# A nanobody against a Proteus hauseri acetyltransferase

The surface covered by this nanobody lay on an acetyltransferase from Proteus hauseri, where a set of strands met flanking helices and loops. All structures and outcomes below were computed, and none has been confirmed by experiment.

Target sequence: MKKKNFTFEHITANDWLFFHDLYISQNVMKYISGVMTEEQIKEAFESRLPIWNIHSTHWLCMVIRNEKKAPMGLIGLKIVESQAEEQGITAEVGFIIEPQYAGQGLATKALMSMLVDERFKLITRFIAVVTAGNLASEQVLKKSGFTFKDITKENYLINNVLYDDHNYELLR

Starting nanobody: QVQLQESGGGLVQAGGSLRLSCAASGNLLIFKSVGWYRQAPGKEREFVAGINKGGTNYADSVKGRFTISRDNAKNTVYLQMNSLKPEDTAVYYCAADRSSGFVEYWGQGTQVTVSS

Co-folded model of the target and the binder:
Amino acid sequence: MKKKNFTFEHITANDWLFFHDLYISQNVMKYISGVMTEEQIKEAFESRLPIWNIHSTHWLCMVIRNEKKAPMGLIGLKIVESQAEEQGITAEVGFIIEPQYAGQGLATKALMSMLVDERFKLITRFIAVVTAGNLASEQVLKKSGFTFKDITKENYLINNVLYDDHNYELLR
Amino acid sequence: QVQLQESGGGLVQAGGSLRLSCAASGNLLIFKSVGWYRQAPGKEREFVAGINKGGTNYADSVKGRFTISRDNAKNTVYLQMNSLKPEDTAVYYCAADRSSGFVEYWGQGTQVTVSS
């Protein structure tokens, strides 16, 4: 594997402007959310600041940075309830790449790097949810080893349009 | 625009019960998961209970005493709190999240005070 040219750093208070700029961008949020208020964005940001470990119930949110320390996106995971009789831990993954860095395989490289990180060795099942029509995110998941599982029909409203959610899974 | 409103908090004696409600304006019924969190003075916000399509999950400190449920027809999530203890005193928040992109919406909270 080629040496990666990015790092992951847990989000801190110093990342507010970058986080805010992503969350107010309609282009970035097209398949993610409708318009959020300033207070909603602030609460989302603050909920990610606490120290994270495998027993945490909040999102682990990491800033993807290049070798010049410029932020390029967000990536992370949240521990979710395991299925009955499941013997491992299940986590849901999420990522947002700033548009100027899109289209160059960054999300795939970042996701694959996160999946093999020793901090997450107890996680045996990863899931992801993608809004139907978000073909770029689906390609990232497929290239990272996720398998399509099912569709939740008309599950999410964005700007007065109901979207199906496509559910993906990776077992290891 | 999504807004969450908690209700049902109040003052209750130890051993008593309360039922919290989280009602959404907008599109809560389409969120993947909804959870309850609480924050006591001077402490970090902590997870209490969550519900998604795959089931429910509880913090160890509340298992067997608290029950989360969802009524999709009313677009409302409930937290039934039984056998309340003084250490359950906190502001209780509901949060709804959409995983793809780290989107979370938080309510403004409701105070629960358990007296001895």

Residues are numbered sequentially along each chain, not by an antibody scheme. Each round applied its swaps to the baseline, the best design up to that point, and was compared with it.

## Round 1: F31V/S100I

F31V shrank an aromatic residue in CDR1, and S100I made a small polar CDR3 residue hydrophobic. The starting nanobody could not be placed reliably on the target, so neither old residue had known contacts. Once these swaps were in, predicted binding was looser, and they were dropped. The placement remained uncertain, offering no explanation.

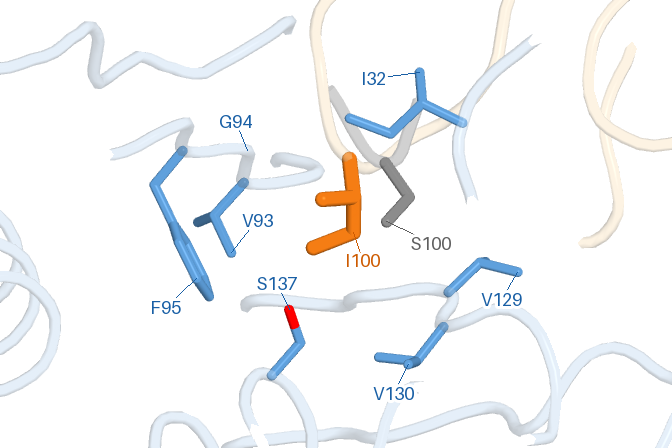
S100I near target I32, F95 and V129, with the old side chain gray, the new one orange and target residues blue. These views use one predicted model apiece and draw its polar contacts as dashes; a bond that most other predictions lack is treated as absent in the text.

## Round 2: K32T/S99D/F102H

K32T removed a positive charge from CDR1, while S99D added a negative one to CDR3 and F102H made a ring there more polar. The old contacts were again unknown. Were this set adopted, the target was expected to be held more weakly, so the baseline stood. No dependable pose emerged to show why.

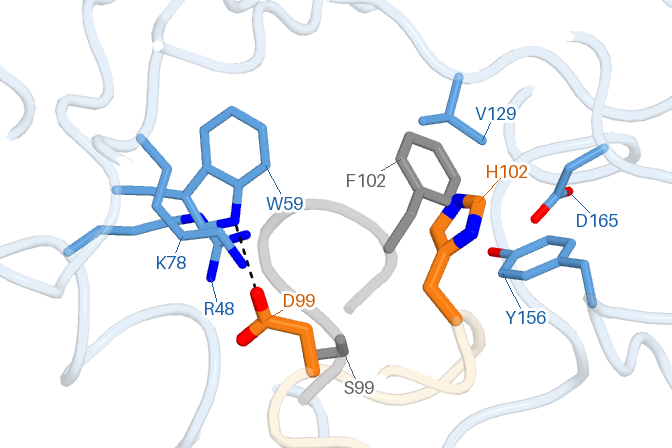
F102H and S99D near target R48, W59 and V129, with the old binder laid onto the new pose.

## Round 3: G54V/S100G/E104D

G54V added bulk to CDR2, while in CDR3 S100G removed a side chain and E104D shortened an acid. None of the old residues had established partners. In this variant, predicted recognition of the target improved, and it became the baseline.

The nanobody now had a credible pose. Its D104 formed a salt bridge with target R48, G100 grazed target I32, E92 and V129, and V54 made no consistent contact. Glycine may have let the loop turn while aspartate anchored it, but no swap was isolated.

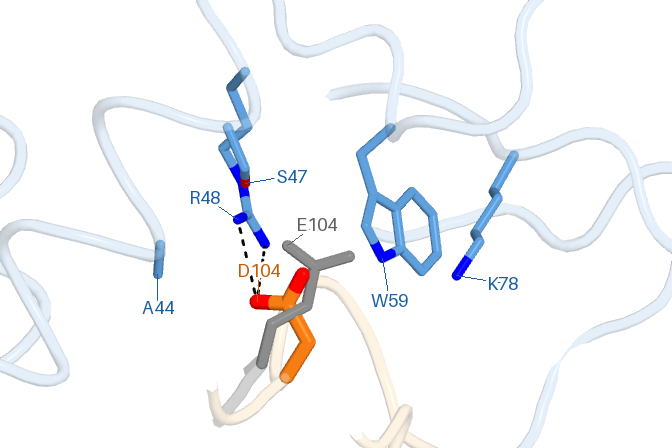
E104D near target S47, R48 and W59.

## Round 4: F102Y/V103A

These swaps added a hydroxyl and trimmed a side chain in CDR3. Binder F102 had filled a pocket lined by target W59, C61, L74, I75, G76, G94, F95 and I96, its backbone hydrogen-bonding to target Y23 and R48. Binder V103 had rested against target I32 and S33.

With both swaps made, modelled binding was far looser, and they were discarded. The pose became unreliable. A hydroxyl may have been costly to bury in that largely nonpolar pocket.

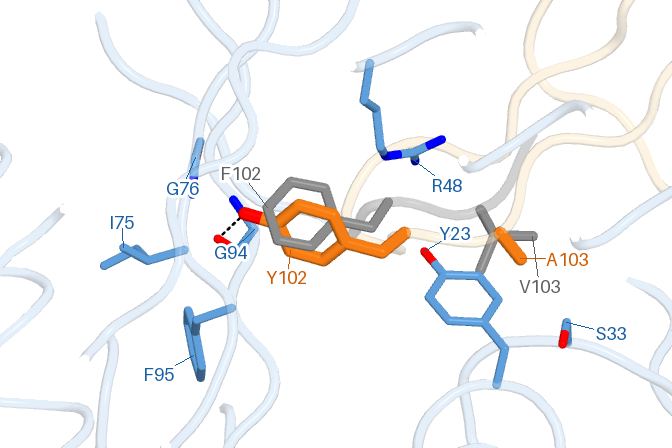
F102Y and V103A near target Y23, S33, G76 and F95.

## Round 5: S99H/F102I/Y105I

All three swaps lay in CDR3. Binder S99 had touched target V129, F102 had occupied the pocket, and Y105 had hydrogen-bonded to target S33 and Y156 while leaning on target M36.

Had these been adopted, the predicted hold on the target would have been much weaker, so the baseline stayed. No trustworthy pose remained. Branched isoleucine may have fitted poorly where a flat ring had sat, though the other swaps could also have contributed.

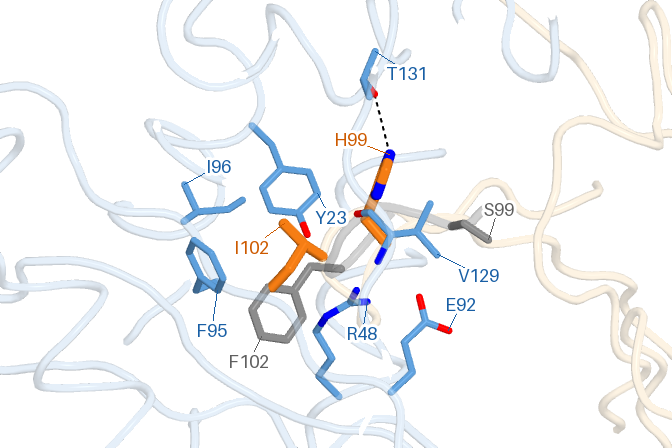
F102I and S99H near target Y23, E92, F95 and V129.

## Round 6: I30S/K32R

In CDR1, binder I30 had lain against target N155 and Y156, and K32 had formed a salt bridge with target E92. In the I30S/K32R variant, computed recognition was better, and both swaps were carried forward.

Binder S30 still touched target N155, and binder F31 now met target Y156. R32 kept the salt bridge and added packing against target V80 and E92, despite the like charge of target K78 nearby. Arginine's broader head may have fitted better, or the smaller serine may have let CDR1 settle.

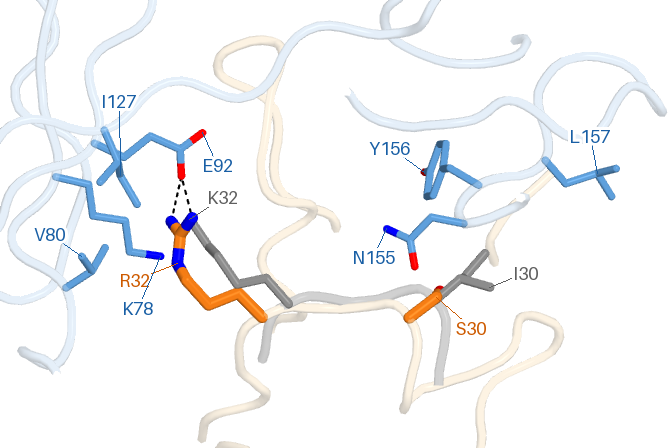
K32R and I30S near target K78, V80, E92 and N155.

## Round 7: R98F/F102W

In CDR3, binder R98 had formed a salt bridge with target D165, hydrogen-bonded to target T131 and lain along target Y156. Binder F102 had filled the pocket. After both became bulky aromatics, predicted binding was much looser, and the pair was rejected. The pose was no longer dependable. Lost polar contacts, a crowded pocket or both could have been responsible.

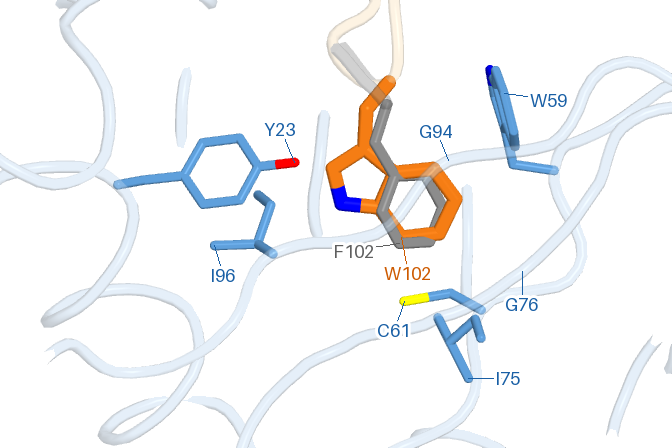
F102W near target W59, C61, G76 and I96.

## Round 8: D97G/F102W

Here the larger pocket residue came with removal of a CDR3 acid. Binder D97 had formed a salt bridge with target K78, while sitting near the like-charged target E92. Were the pair adopted, the target was predicted to be held far more weakly, so it was set aside. Without a reliable pose, the lost charge could not be separated from the added bulk.

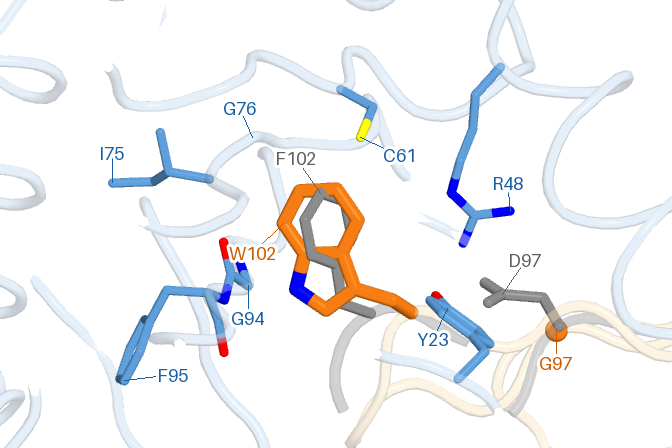
F102W and D97G near target R48, C61, G76 and F95.

## Round 9: S99A/F102W

S99A removed a CDR3 hydroxyl that had hydrogen-bonded to target E92, and F102W again enlarged the pocket residue. In this variant, modelled recognition was far poorer, and the baseline held.

Binder A99 touched target V129. W102 kept phenylalanine's contacts and added a hydrogen bond to the backbone of target G94, while binder Y105 lost target M36. These contacts did not explain so large a drop, although the bigger ring may have strained the fit.

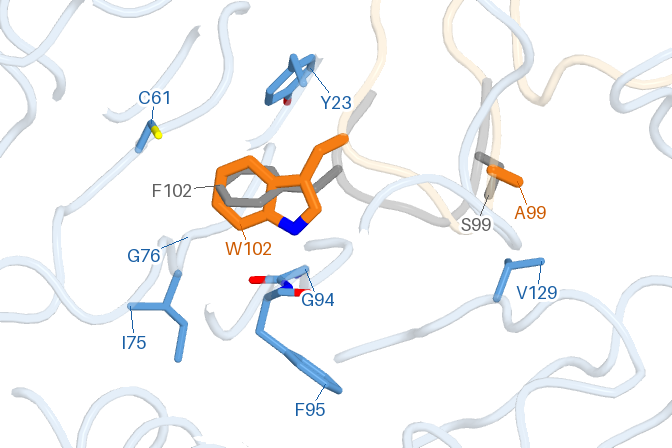
F102W and S99A near target C61, G94, F95 and V129.

## Round 10: R32I/F102A

R32I removed the CDR1 charge paired with target E92, and F102A removed the CDR3 ring from the pocket. Once both were made, the nanobody was expected to bind much more loosely, and neither was kept. It could no longer be placed with confidence, plausibly because a salt bridge and a buried anchor had gone together.

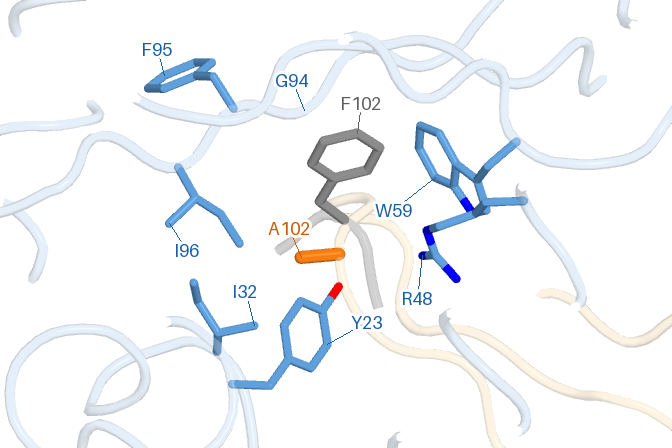
F102A near target W59, G94, F95 and I96.

## Round 11: G101V/F102W

In CDR3, binder G101 had only brushed target I32, I96 and V129, next to the pocket-bound F102. Had these swaps been adopted, the computed hold would have been weaker, so they were dropped.

Binder V101 rested on target I32, and binder S30 gained a hydrogen bond to the backbone of target N155. W102 picked up packing against target R48 but lost target L74 and F95. Tryptophan had now been predicted worse with every partner swap, suggesting a pocket too tight for it.

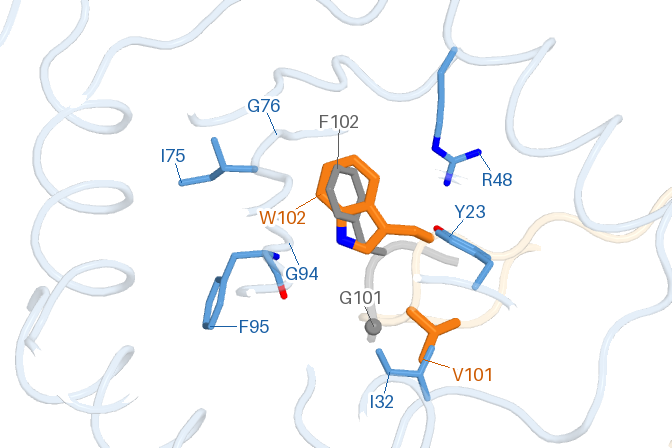
F102W and G101V near target I32, R48, G76 and F95.

## Round 12: G100N/D104G

In CDR3, the backbone of binder G100 had hydrogen-bonded to target E92, and binder D104 had paired with target R48. In the G100N/D104G variant, predicted recognition was much poorer, and the baseline remained. The pose became uncertain. Either losing the salt bridge or crowding the turn might have unseated the loop.

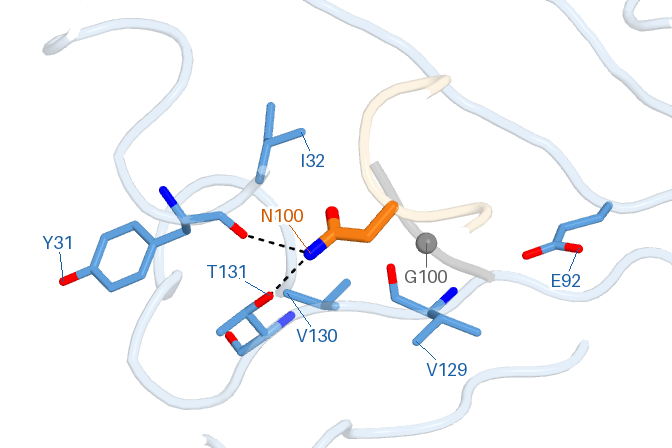
G100N near target I32, E92 and V129.

## Round 13: S99T/G100D

Binder S99 and the backbone of G100, both in CDR3, had hydrogen-bonded to target E92. With the swaps in place, modelled binding was looser, and they were not retained.

Binder T99 kept its hydrogen bond and pressed against target E92 and V129. D100 touched target V129 and hydrogen-bonded to target T131, but lost the E92 bond and approached target D165. An added acid probably suited this already acidic patch poorly.

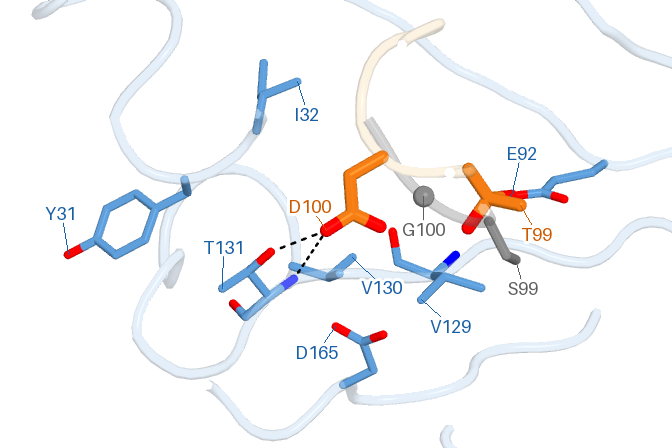
G100D and S99T near target E92, V129, T131 and D165.

## Round 14: R98K/V103L

Both CDR3 swaps were conservative. Binder R98 had engaged target T131, Y156 and D165, and V103 had touched target Y23, I32 and M36. Were they adopted, the target was expected to be held about equally tightly, so the baseline was unchanged.

Binder K98 kept only target Y156, and L103 met target I32, S33 and M36. Binder R32 lost its packing against target E92, and binder D97 moved away from that acid. Arginine's polar contacts at 98 may have been dispensable, or their loss was offset.

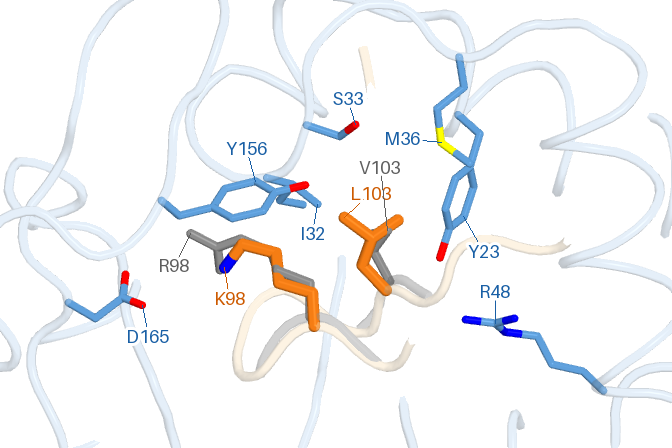
V103L and R98K near target I32, M36, Y156 and D165.

## Round 15: S99P/G101N

In CDR3, binder S99 had hydrogen-bonded to target E92, and G101 had lightly touched target I32, I96 and V129. In this variant, predicted recognition was greatly improved, and it became the baseline.

Binder P99 rested on target V129. N101 nestled against target I32 and G94 and hydrogen-bonded to the backbone of target F95. Framework E44 of the binder gained a hydrogen bond to the backbone of target I51. Binder F31 left target Y156, R32 lost its packing against target E92, and D97 no longer sat near that acid. Proline may have stiffened the loop while asparagine satisfied an exposed strand backbone, but their shares were not separated.

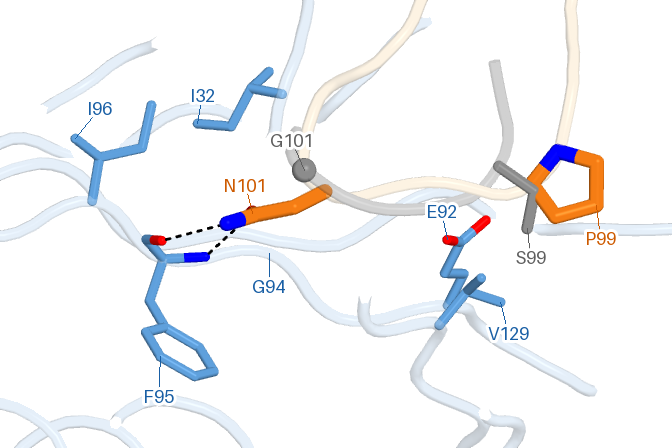
G101N and S99P near target I32, G94, F95 and V129.

## Round 16: L29S/V103A

Binder L29 in CDR1 had no consistent target contact. V103 in CDR3 had touched target I32 and Y156, its backbone hydrogen-bonding to target W59. Once both were swapped, computed binding was much as before, and the baseline stayed.

Binder S29 made no lasting contact either, and A103 only grazed target W59. Binder Y105 settled against target Y156, while D97 lost its salt bridge to target K78 and F102 its backbone bond to target R48. Tolerance of alanine here pointed to F102Y as the likelier cause in round 4, although the baselines differed.

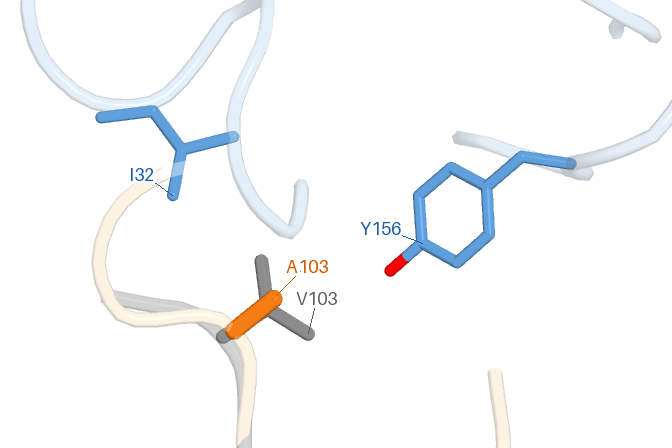
V103A near target I32 and Y156.

## Round 17: G100D/Y105F

In CDR3, the backbone of binder G100 had bonded to target E92, and Y105 had skimmed target Y156. Had this pair been adopted, the predicted hold would have been far weaker, so it was rejected.

Binder D100 kept the backbone bond and touched target V129, while F105 met target S33, M36 and Y156. Binder R98 gained hydrogen bonds to target I32 and T131, and F102 to target Y23. However, framework Y37 and E44 lost theirs to target T57 and I51. A side chain at 100 may have shifted the whole nanobody, though the missing hydroxyl at 105 could also have mattered.

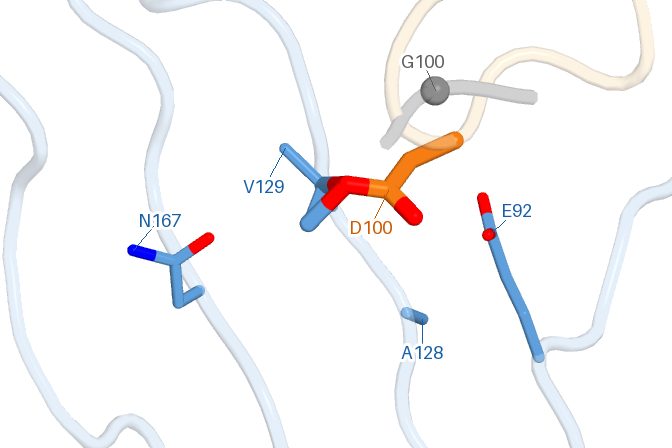
G100D near target E92, A128 and V129.

## The best design

The round 15 design was best overall, with a confidently modelled interface and far better predicted binding than the start. It carried I30S/K32R/G54V/S99P/S100G/G101N/E104D.

Final nanobody: QVQLQESGGGLVQAGGSLRLSCAASGNLLSFRSVGWYRQAPGKEREFVAGINKVGTNYADSVKGRFTISRDNAKNTVYLQMNSLKPEDTAVYYCAADRPGNFVDYWGQGTQVTVSS

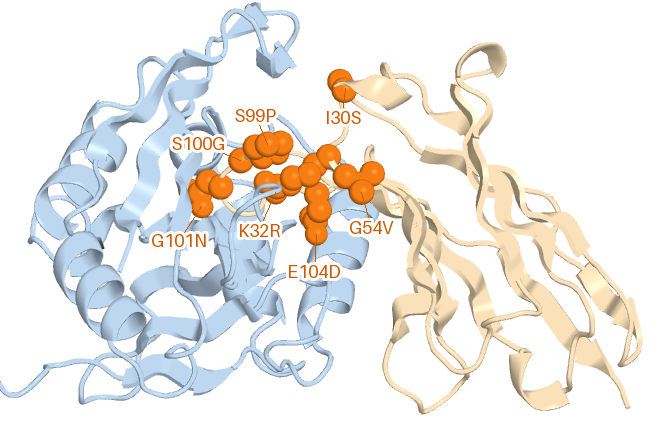
The whole final complex, with the target pale blue, the binder pale orange and side chains that differ from the start as orange spheres.

## What the predictions favored

The predictions favored an interface centred on CDR3, with phenylalanine at binder 102 in the pocket around target W59, C61, F95 and I96. Every variant replacing it fared worse, although it was never swapped alone. Leading into it, they favored binder P99 against target V129, G100 with its backbone bonded to target E92, and N101 reaching the backbone of target F95.

Around this core, the preferred design paired binder D104 with target R48 and binder R32 with target E92. Binder D97 and R98 paired with target K78 and D165, though each bridge was lost in a variant with little predicted cost. Binder 29 and 103 also tolerated change. Framework Y37, E44, R45, F47 and W106 extended the interface over target E43, S47, I51 and T57, but were never varied.

The predictions argued against resizing or adding polarity to the ring at binder 102, placing a side chain at 100 (particularly an acid), and removing the charges at 32 and 104. Each of these cautions rested on combined swaps.